The binder, a nanobody, covers a surface of an ApeI dehydratase-like domain-containing protein from Desulfobulbaceae, made up of a loop bearing prolines and a tryptophan, a helix with both greasy and acidic side chains, and the neighbouring strands. The structures and binding effects described here all come from computation, not experiment.

Target sequence: MTLRHTVSSLATNMVGKICIPEDSPWFNGHFPDEPIFPGIAQIELACDLIADELQVPLQLIRLSRVKFKKIVRPGEILDIRATCGNKENSYTFTIMSEGRETCSGMIILQPSTTTSQSP

Starting binder: QVQLQESGGGLVQPGGSLTLSCAASGYTSNIIVMGWFRQAPGKENEGVAAIFIILGYKTYADSVKGRFTISRDNAKDTVYLRMNSLKPEDTAIYYCASLGEDDEEYALEFYWGQGTQVTVSS

The two are predicted to dock like this:
């Protein structure tokens, strides 16, 4: 499917909530002694929130100003917030858990033109 | 629901190579990471390699770094594990796995394939 989709520069407040599973083999298989949800997974969840709101597949172009402030452990609930930036395909995100910021940053995402022909 | 189908296992001599593939089908748009776990006889499952879908970040178990490479076909929901310089201790059932969001729940869901046998023996 050839689908063209341009995200407007208007501010959009995207919010999501996700519980980190306690019993996922991802935590036991890769980090058997430290069941810590990796920082990369937090960034991926923010990207997935944006992709889900836009209803198109996305690919990462750039990350900037990414900060990790709190270790996320299994069983925590993450509150994810993203907003459209000033430039096309630019977003800022903030992730909170237990009343404290765990991760924030800026993301540039672009629709995946070759992937959109598959769905 | 996500369905995962592995292929590519088999018998190979030490030092040989195999490539495993895993095709995902069903509700694949919410997958955030795909990867491979393995279980050797009498051992617990261990993670082998993983790739994050949007970011493209890859991670590997220390025991396979430099020998195994995970990759994904961007046009398909398929991941590959290229295994080089295979050793007898790599003998195991290899399982494809995925972690993704449920559209109707605030939870990540884990899916597991049926497994494919890799045997490294003289």
């Amino acid at each position: 499917m050839t689908l063209r989709h341009t995200v407007s520069s208007l501010a959009t407040n995207m919010v999501g909530k996700i519980c980190i599973p306690e019993d996922s083999p991802w935590f036991n298989g890769h980090f058997p002694d430290e069941p810590i949800f990796p920082g990369i997974a937090q960034i991926e969840l923010a990207c997935d929130l944006i992709a889900d709101e836009l209803q198109v597949p996305l690919q990462l172009i750039r990350l900037s100003r990414v900060k990790f402030k709190k270790i996320v452990r299994p069983g925590e609930i993450l509150d994810i917030r993203a907003t459209c930036g000033n430039k096309e395909n630019s977003y800022t995100f903030t992730i909170m858990s237990e009343g404290r910021e765990t991760c924030s940053g800026m993301i540039i995402l672009q629709p995946s033109t070759t992937t959109s022909q598959s769905p | 629901q996500v369905q995962l189908q592995e292929s590519g296992g088999g018998l190979v001599q030490p030092g040989g190579s195999l490539t495993l593939s895993c095709a995902a089908s069903g509700y694949t748009s919410n997958i955030i990471v795909m990867g491979w776990f393995r279980q050797a006889p009498g051992k617990e499952n261990e993670g082998v390699a993983a790739i994050f879908i949007i970011l493209g970040y890859k991670t590997y178990a220390d025991s396979v770094k430099g020998r195994f490479t995970i990759s994904r076909d961007n046009a398909k929901d398929t991941v590959y594990l290229r295994m080089n310089s295979l050793k007898p201790e790599d003998t195991a059932i290899y399982y494809c796995a995925s972690l993704g969001e449920d559209d109707e729940e605030y939870a990540l869901e884990f899916y597991w394939g049926q497994g494919t046998q890799v045997t490294v023996s003289s």

Residues are numbered sequentially along each chain, not by an antibody scheme. Each variant is built on and compared with the incumbent, the best design so far.

## Alanine at 108

The binder's Leu108, in CDR3, rests against the target's Ile18 and Pro21. Does alanine in place of Leu108 cost us anything in binding?

Predicted binding holds, and the incumbent stays. Alanine touches target Ile18 and Ile20 and makes a backbone hydrogen bond with Cys19, while binder Thr59 picks up target Phe37. These contacts may offset the smaller side chain.

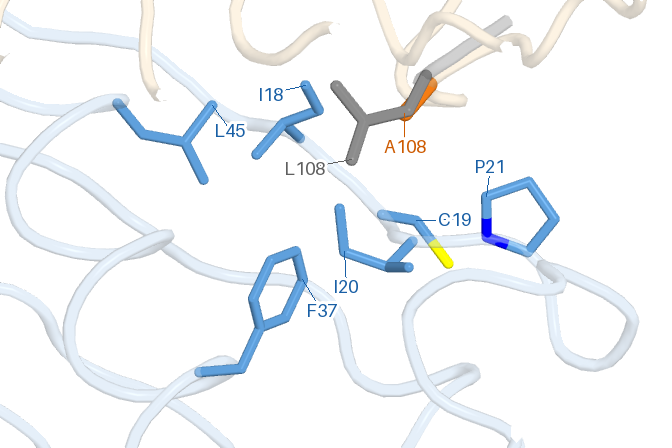
Alanine in place of Leu108 near target Ile18, Ile20 and Pro21, with the old side chain gray, the new one orange and target residues blue. Here and below, any dashes link polar atoms that lie close in one sampled model; only those that persist from model to model count as bonds in the text.

## Arginine at 57

Tyr57, in the binder's CDR2, lies against target Ile40. Suppose arginine were introduced in place of Tyr57: what would happen to binding?

It would probably weaken sharply, and the model cannot place the binder reliably. A flexible, charged side chain seems a poor substitute for a ring covering isoleucine.

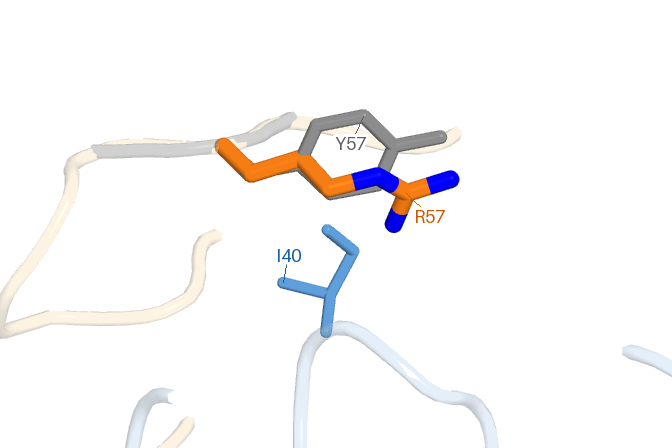
Arginine in place of Tyr57, overlaid on the incumbent's pose beside target Ile40.

## Arginine at 108

If arginine were put in place of the binder's Leu108, which meets target Ile18 and Pro21, would the variant lose grip?

Yes, its predicted grip loosens, with no dependable binding mode. Since alanine is tolerated, the trouble is probably added charge or length in a nonpolar patch.

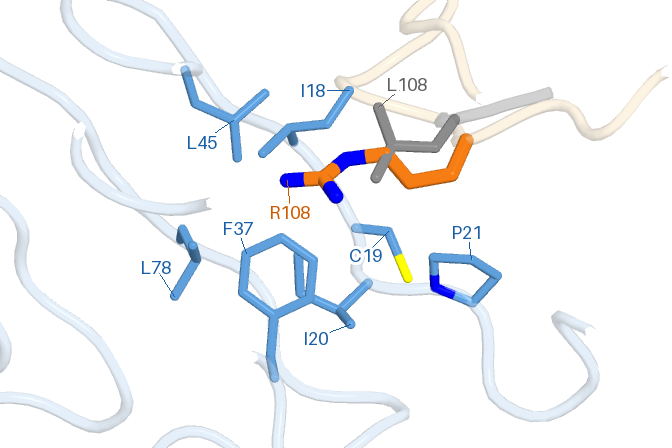
Arginine in place of Leu108, with target Ile18, Pro21, Phe37 and Leu45.

## Aspartate at 110

The binder's Phe110, in CDR3, leans on target Pro25 and Trp26. Would you expect aspartate in place of Phe110 to improve, impair or maintain binding?

It likely impairs it severely, leaving the complex's arrangement uncertain. Aromatic rings sit well against proline and tryptophan, whereas a short carboxylate covers little and is costly to take out of water.

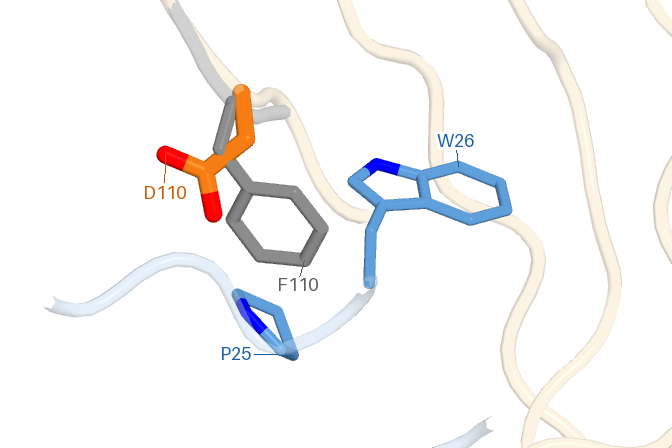
Aspartate in place of Phe110, overlaid on the incumbent's pose beside target Pro25 and Trp26.

## Isoleucine at 35

Gly35, in the binder's CDR1, only grazes target Trp26. Does isoleucine in place of Gly35 cost any binding?

Yes, the prediction is weaker, and no trustworthy pose emerges. Glycine's lack of a side chain may leave room that the tryptophan needs.

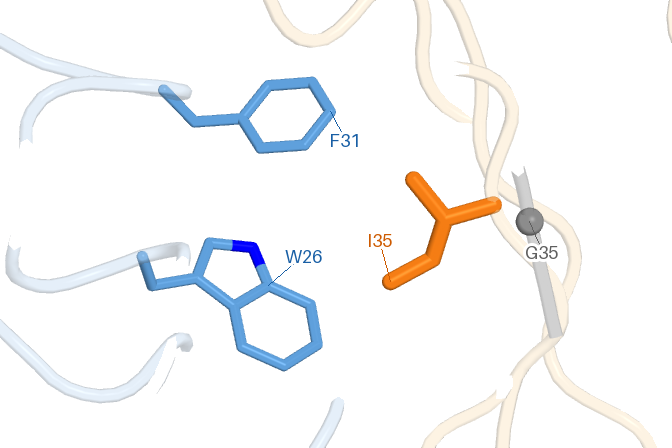
Isoleucine in place of Gly35, with target Trp26 and Phe31.

## Serine at 52, histidine at 57

In CDR2, the binder's Phe52 covers target Ile40, Ala41 and Glu44, and Tyr57 also touches Ile40. What would happen with serine in place of Phe52 and histidine in place of Tyr57?

Binding would probably fall steeply, and the docking becomes uncertain. Both changes plausibly strip nonpolar cover from Ile40, though their shares cannot be separated.

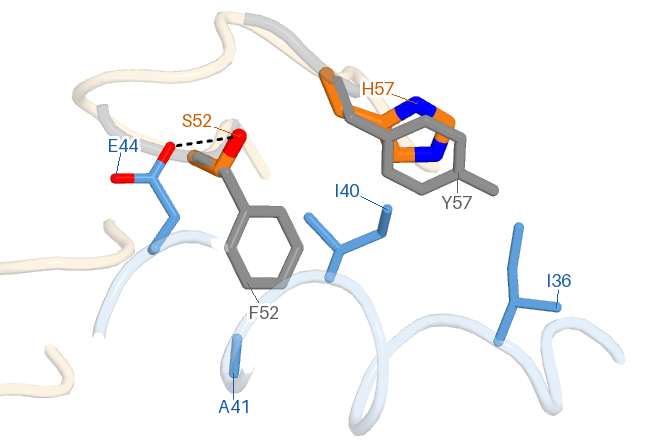
Serine in place of Phe52 and histidine in place of Tyr57, with target Ile40, Ala41 and Glu44.

## Glutamate at 54

The binder's Ile54, in CDR2, contacts target Glu44, Cys47, Asp48 and Gln59, and its backbone hydrogen-bonds to Glu44. With glutamate in place of Ile54, would the variant lose grip?

Yes, its computed grip loosens, and its position on the target is unresolved. The change probably sacrifices nonpolar contact while setting a negative charge beside two others.

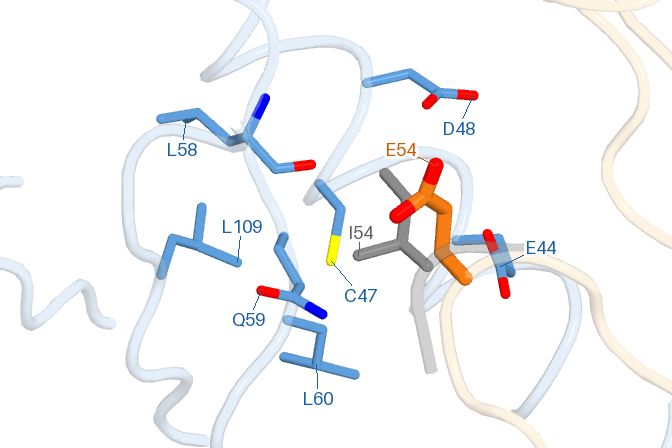
Glutamate in place of Ile54, with target Glu44, Cys47, Asp48 and Gln59.

## Arginine at 101

Glu101, in the binder's CDR3, sits near the like charge of target Asp48. Does arginine in place of Glu101 improve, impair or maintain binding?

It likely improves it greatly, and this variant becomes the incumbent. Arg101 forms salt bridges with target Asp48 and Asp52 and also touches Ile18. Turning repulsion into attraction along the acidic helix is the probable reason.

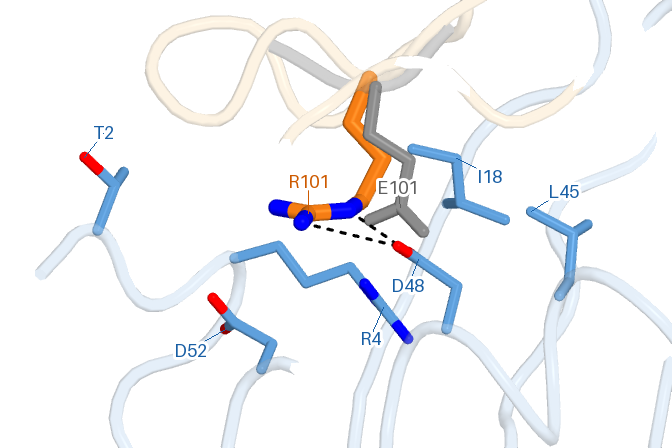
Arginine in place of Glu101, with target Ile18, Asp48 and Asp52.

## Methionine at 55, phenylalanine at 57

The binder's Leu55, in CDR2, nestles among target Ile40, Ile43, Glu44 and Leu60, with a backbone hydrogen bond to Glu44, while Tyr57 meets Ile40. Do methionine in place of Leu55 and phenylalanine in place of Tyr57 cost anything?

There is no clear predicted cost or gain, so neither is kept. Both new residues retain the old contacts, suggesting that similar nonpolar shapes suffice and the tyrosine hydroxyl is dispensable.

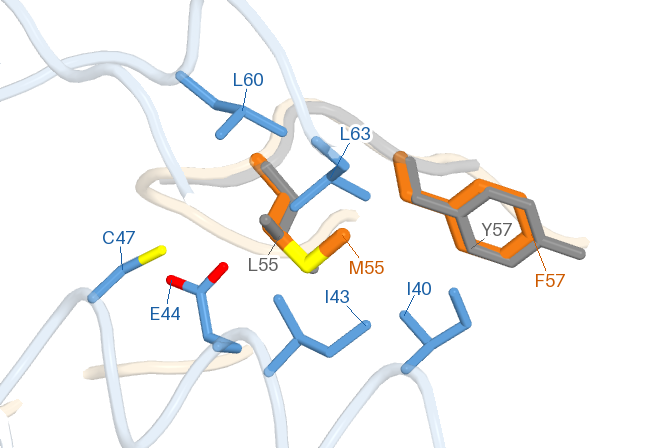
Methionine in place of Leu55 and phenylalanine in place of Tyr57, with target Ile40, Ile43, Glu44 and Leu60.

## Asparagine at 35, tyrosine at 101

The binder's Gly35 brushes target Trp26, and Arg101 touches Ile18 and pairs with Asp48 and Asp52. Suppose we put asparagine in place of Gly35 and tyrosine in place of Arg101: what happens to binding?

It would probably weaken a great deal. Tyr101 reaches target Met1, Leu3, Ile18, Leu45 and Asp48 but forms no salt bridges, and Asn35 finds no consistent partner. Binder Ala50 loses target Trp26, and binder Ile54 loses Gln59 and a backbone bond to Leu60. Lost charge pairing and crowding at position 35 could both contribute.

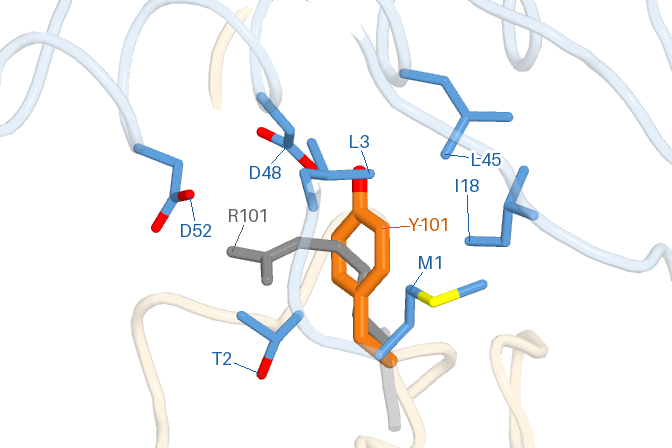
Tyrosine in place of Arg101, with target Met1, Leu3, Ile18, Leu45, Asp48 and Asp52.

## Leucines at 50 and 53

In the binder's CDR2, Ala50 touches target Trp26, and the backbone of Ile53 hydrogen-bonds to Glu44. With leucine in place of both Ala50 and Ile53, would the variant lose grip?

No, its modelled grip stays about the same, and the incumbent remains. Both interactions survive, though binder Leu99 loses touch with target Phe27. Position 53 acts through its backbone, which may explain its tolerance, and the extra bulk at 50 brings no evident benefit.

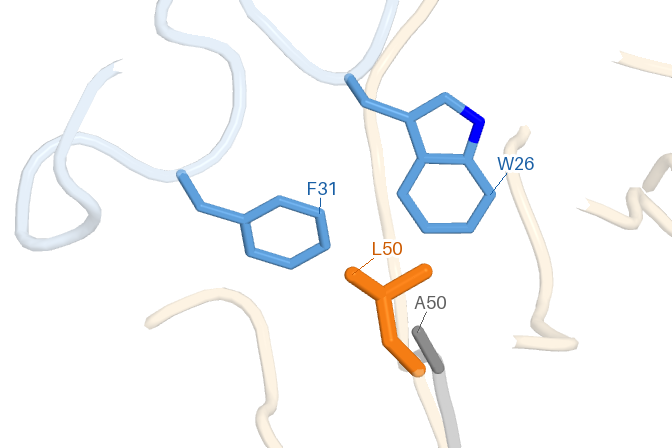
Leucine in place of Ala50, with target Trp26 and Phe31.

## Serine at 107, tryptophan at 110

In CDR3, the binder's Ala107 skims target Ile18 and Cys19, and Phe110 rests on Pro25 and Trp26. Do serine in place of Ala107 and tryptophan in place of Phe110 improve, impair or maintain binding?

They likely improve it, and both enter the incumbent. Trp110 keeps the old partners, adds target Pro21 and Asp23, and hydrogen-bonds to Asp23, while Ser107 remains peripheral. Binder Trp112 regains target Pro25, although Leu99 loses target Phe27 and Arg101 loses Ile18. Wider coverage of the loop may explain the gain, but neither change is tested alone.

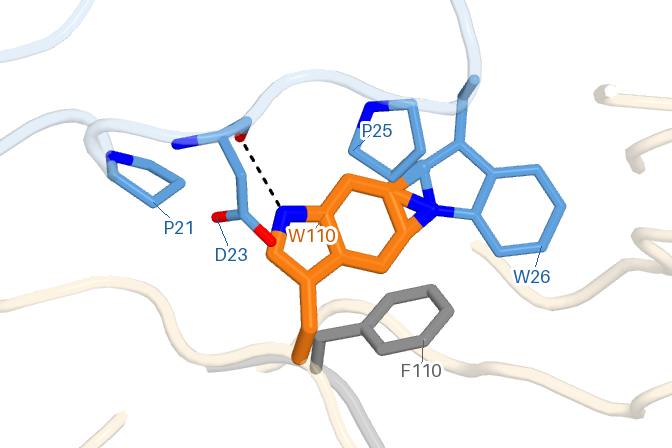
Tryptophan in place of Phe110, with target Pro21, Asp23, Pro25 and Trp26.

## Tryptophan at 35, aspartate at 52

The binder's Gly35 now has no stable target contact, while Phe52 covers target Ile40, Ala41 and Glu44. Do tryptophan in place of Gly35 and aspartate in place of Phe52 cost any binding?

Yes, the predicted loss is large, with no convincing placement of the binder. Either change could be responsible: one adds bulk near target Trp26, and the other trades a ring for an acid beside Glu44.

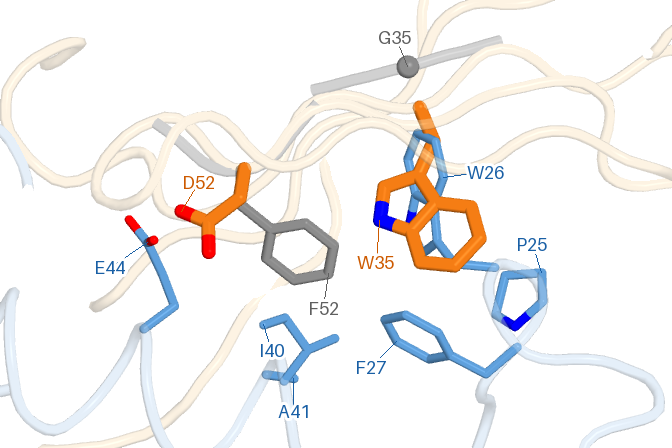
Tryptophan in place of Gly35 and aspartate in place of Phe52, overlaid on the incumbent's pose near target Trp26, Ile40, Ala41 and Glu44.

## Threonine at 54

The binder's Ile54 now touches target Glu44, Cys47, Asp48, Leu58 and Gln59, and its backbone bonds to Glu44 and Leu60. What would happen with threonine in place of Ile54?

Binding would probably weaken. Threonine keeps those backbone bonds and adds a hydrogen bond to Glu44, but no longer packs against Glu44 or Asp48, and binder Ile53 loses its bond to Glu44. As with glutamate, a polar group apparently cannot replace isoleucine's nonpolar bulk.

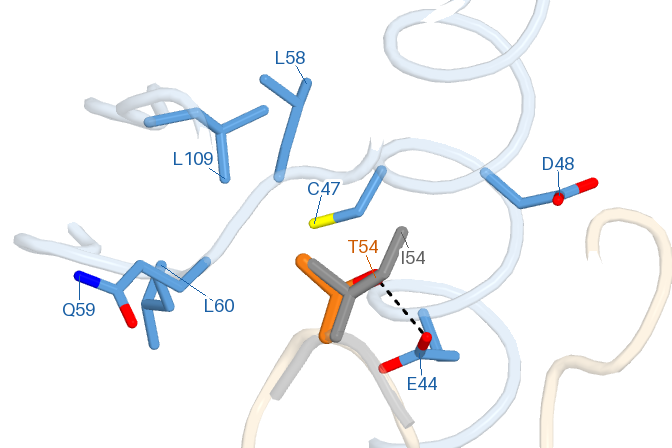
Threonine in place of Ile54, with target Glu44, Cys47, Asp48, Leu58, Gln59 and Leu60.

## Proline at 32, tyrosine at 55

The binder's Ile32, in CDR1, lies on target Leu45 and Asp48, while Leu55 sits among Ile40, Ile43, Glu44 and Leu60. With proline in place of Ile32 and tyrosine in place of Leu55, would the variant lose grip?

Yes, its predicted grip loosens drastically, and no reliable complex results. Proline may distort CDR1, or tyrosine may overfill a niche that accepts methionine; the pair cannot tell us which.

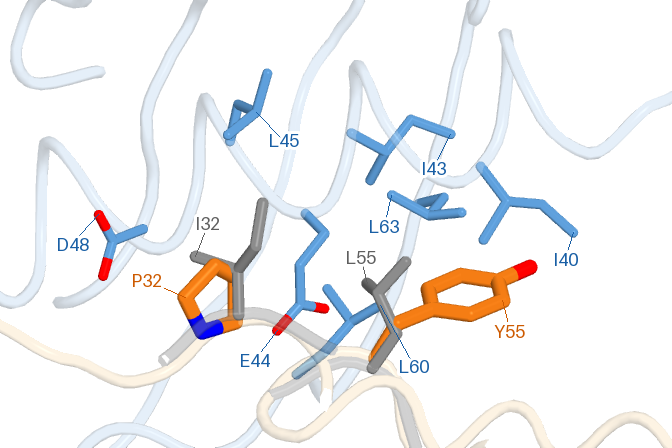
Proline in place of Ile32 and tyrosine in place of Leu55, with target Ile40, Ile43, Leu45, Asp48 and Leu60.

## Tyrosine at 110

The binder's Trp110 spans target Pro21, Asp23, Pro25 and Trp26 and hydrogen-bonds to Asp23. Does tyrosine in place of Trp110 improve, impair or maintain binding?

It likely improves it, giving a new incumbent. Tyr110 lies against target Ser24, Pro25 and Trp26 without the Asp23 bond, and binder Ile54 loses contact with target Asp48. The contacts do not explain the gain, but they suggest that the Asp23 bond is optional.

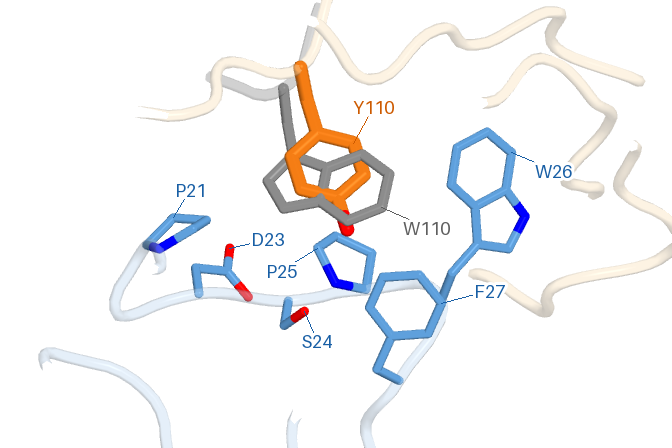
Tyrosine in place of Trp110, with target Pro21, Asp23, Ser24, Pro25 and Trp26.

## Threonine at 35

The binder's Gly35 again lies just within reach of target Trp26. Does threonine in place of Gly35 cost any binding?

Yes, predicted binding drops. Threonine makes no lasting target contact, while binder Phe52 loses target Phe27 and binder Ala97 loses Trp26. Even a modest side chain seems to disturb the seating of the target's loop.

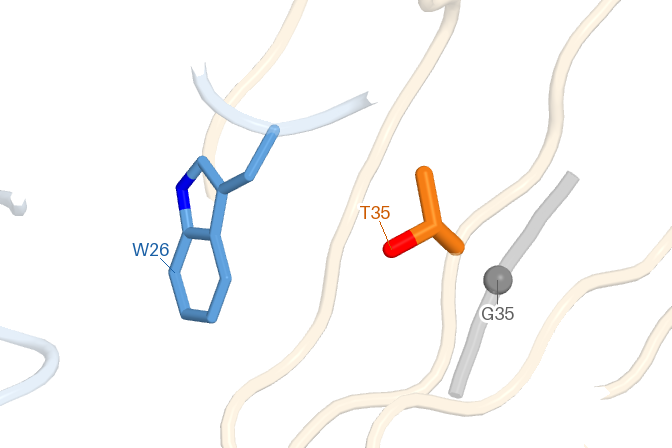
Threonine in place of Gly35, beside target Trp26.

## What the target asks for

The best design carries arginine in place of Glu101, serine in place of Ala107 and tyrosine in place of Phe110. Its interface is modelled with confidence, and its predicted binding is far better than the starting binder's.

Final binder: QVQLQESGGGLVQPGGSLTLSCAASGYTSNIIVMGWFRQAPGKENEGVAAIFIILGYKTYADSVKGRFTISRDNAKDTVYLRMNSLKPEDTAIYYCASLGRDDEEYSLEYYWGQGTQVTVSS

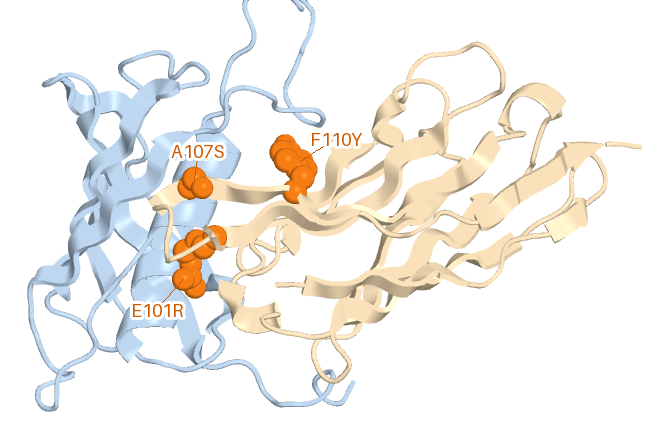
The final complex, with the target pale blue, the binder pale orange and the changed side chains as orange spheres.

The predictions favor a nonpolar cradle for the target's Pro25 and Trp26, supplied by binder Val33, Phe37, Ala50, Ala97, Leu99, Trp112 and an aromatic ring at 110, where tyrosine does best. Binder position 35 is best left as glycine, since every variant with a side chain there fares worse.

Along the target's helix, they favor arginine at binder position 101, facing Asp48 and Asp52. In CDR2 they favor rings at 52 and 57 over target Ile40, isoleucine at 54, and leucine or methionine at 55, with the backbone of 53 to 55 bonding to target Glu44. Binder position 108 accepts leucine or alanine beside target Ile18.

The things to avoid are acids facing the acidic helix, polar replacements for binder Ile54, and charge on the nonpolar patches, as with arginine at 57 or 108 or aspartate at 110.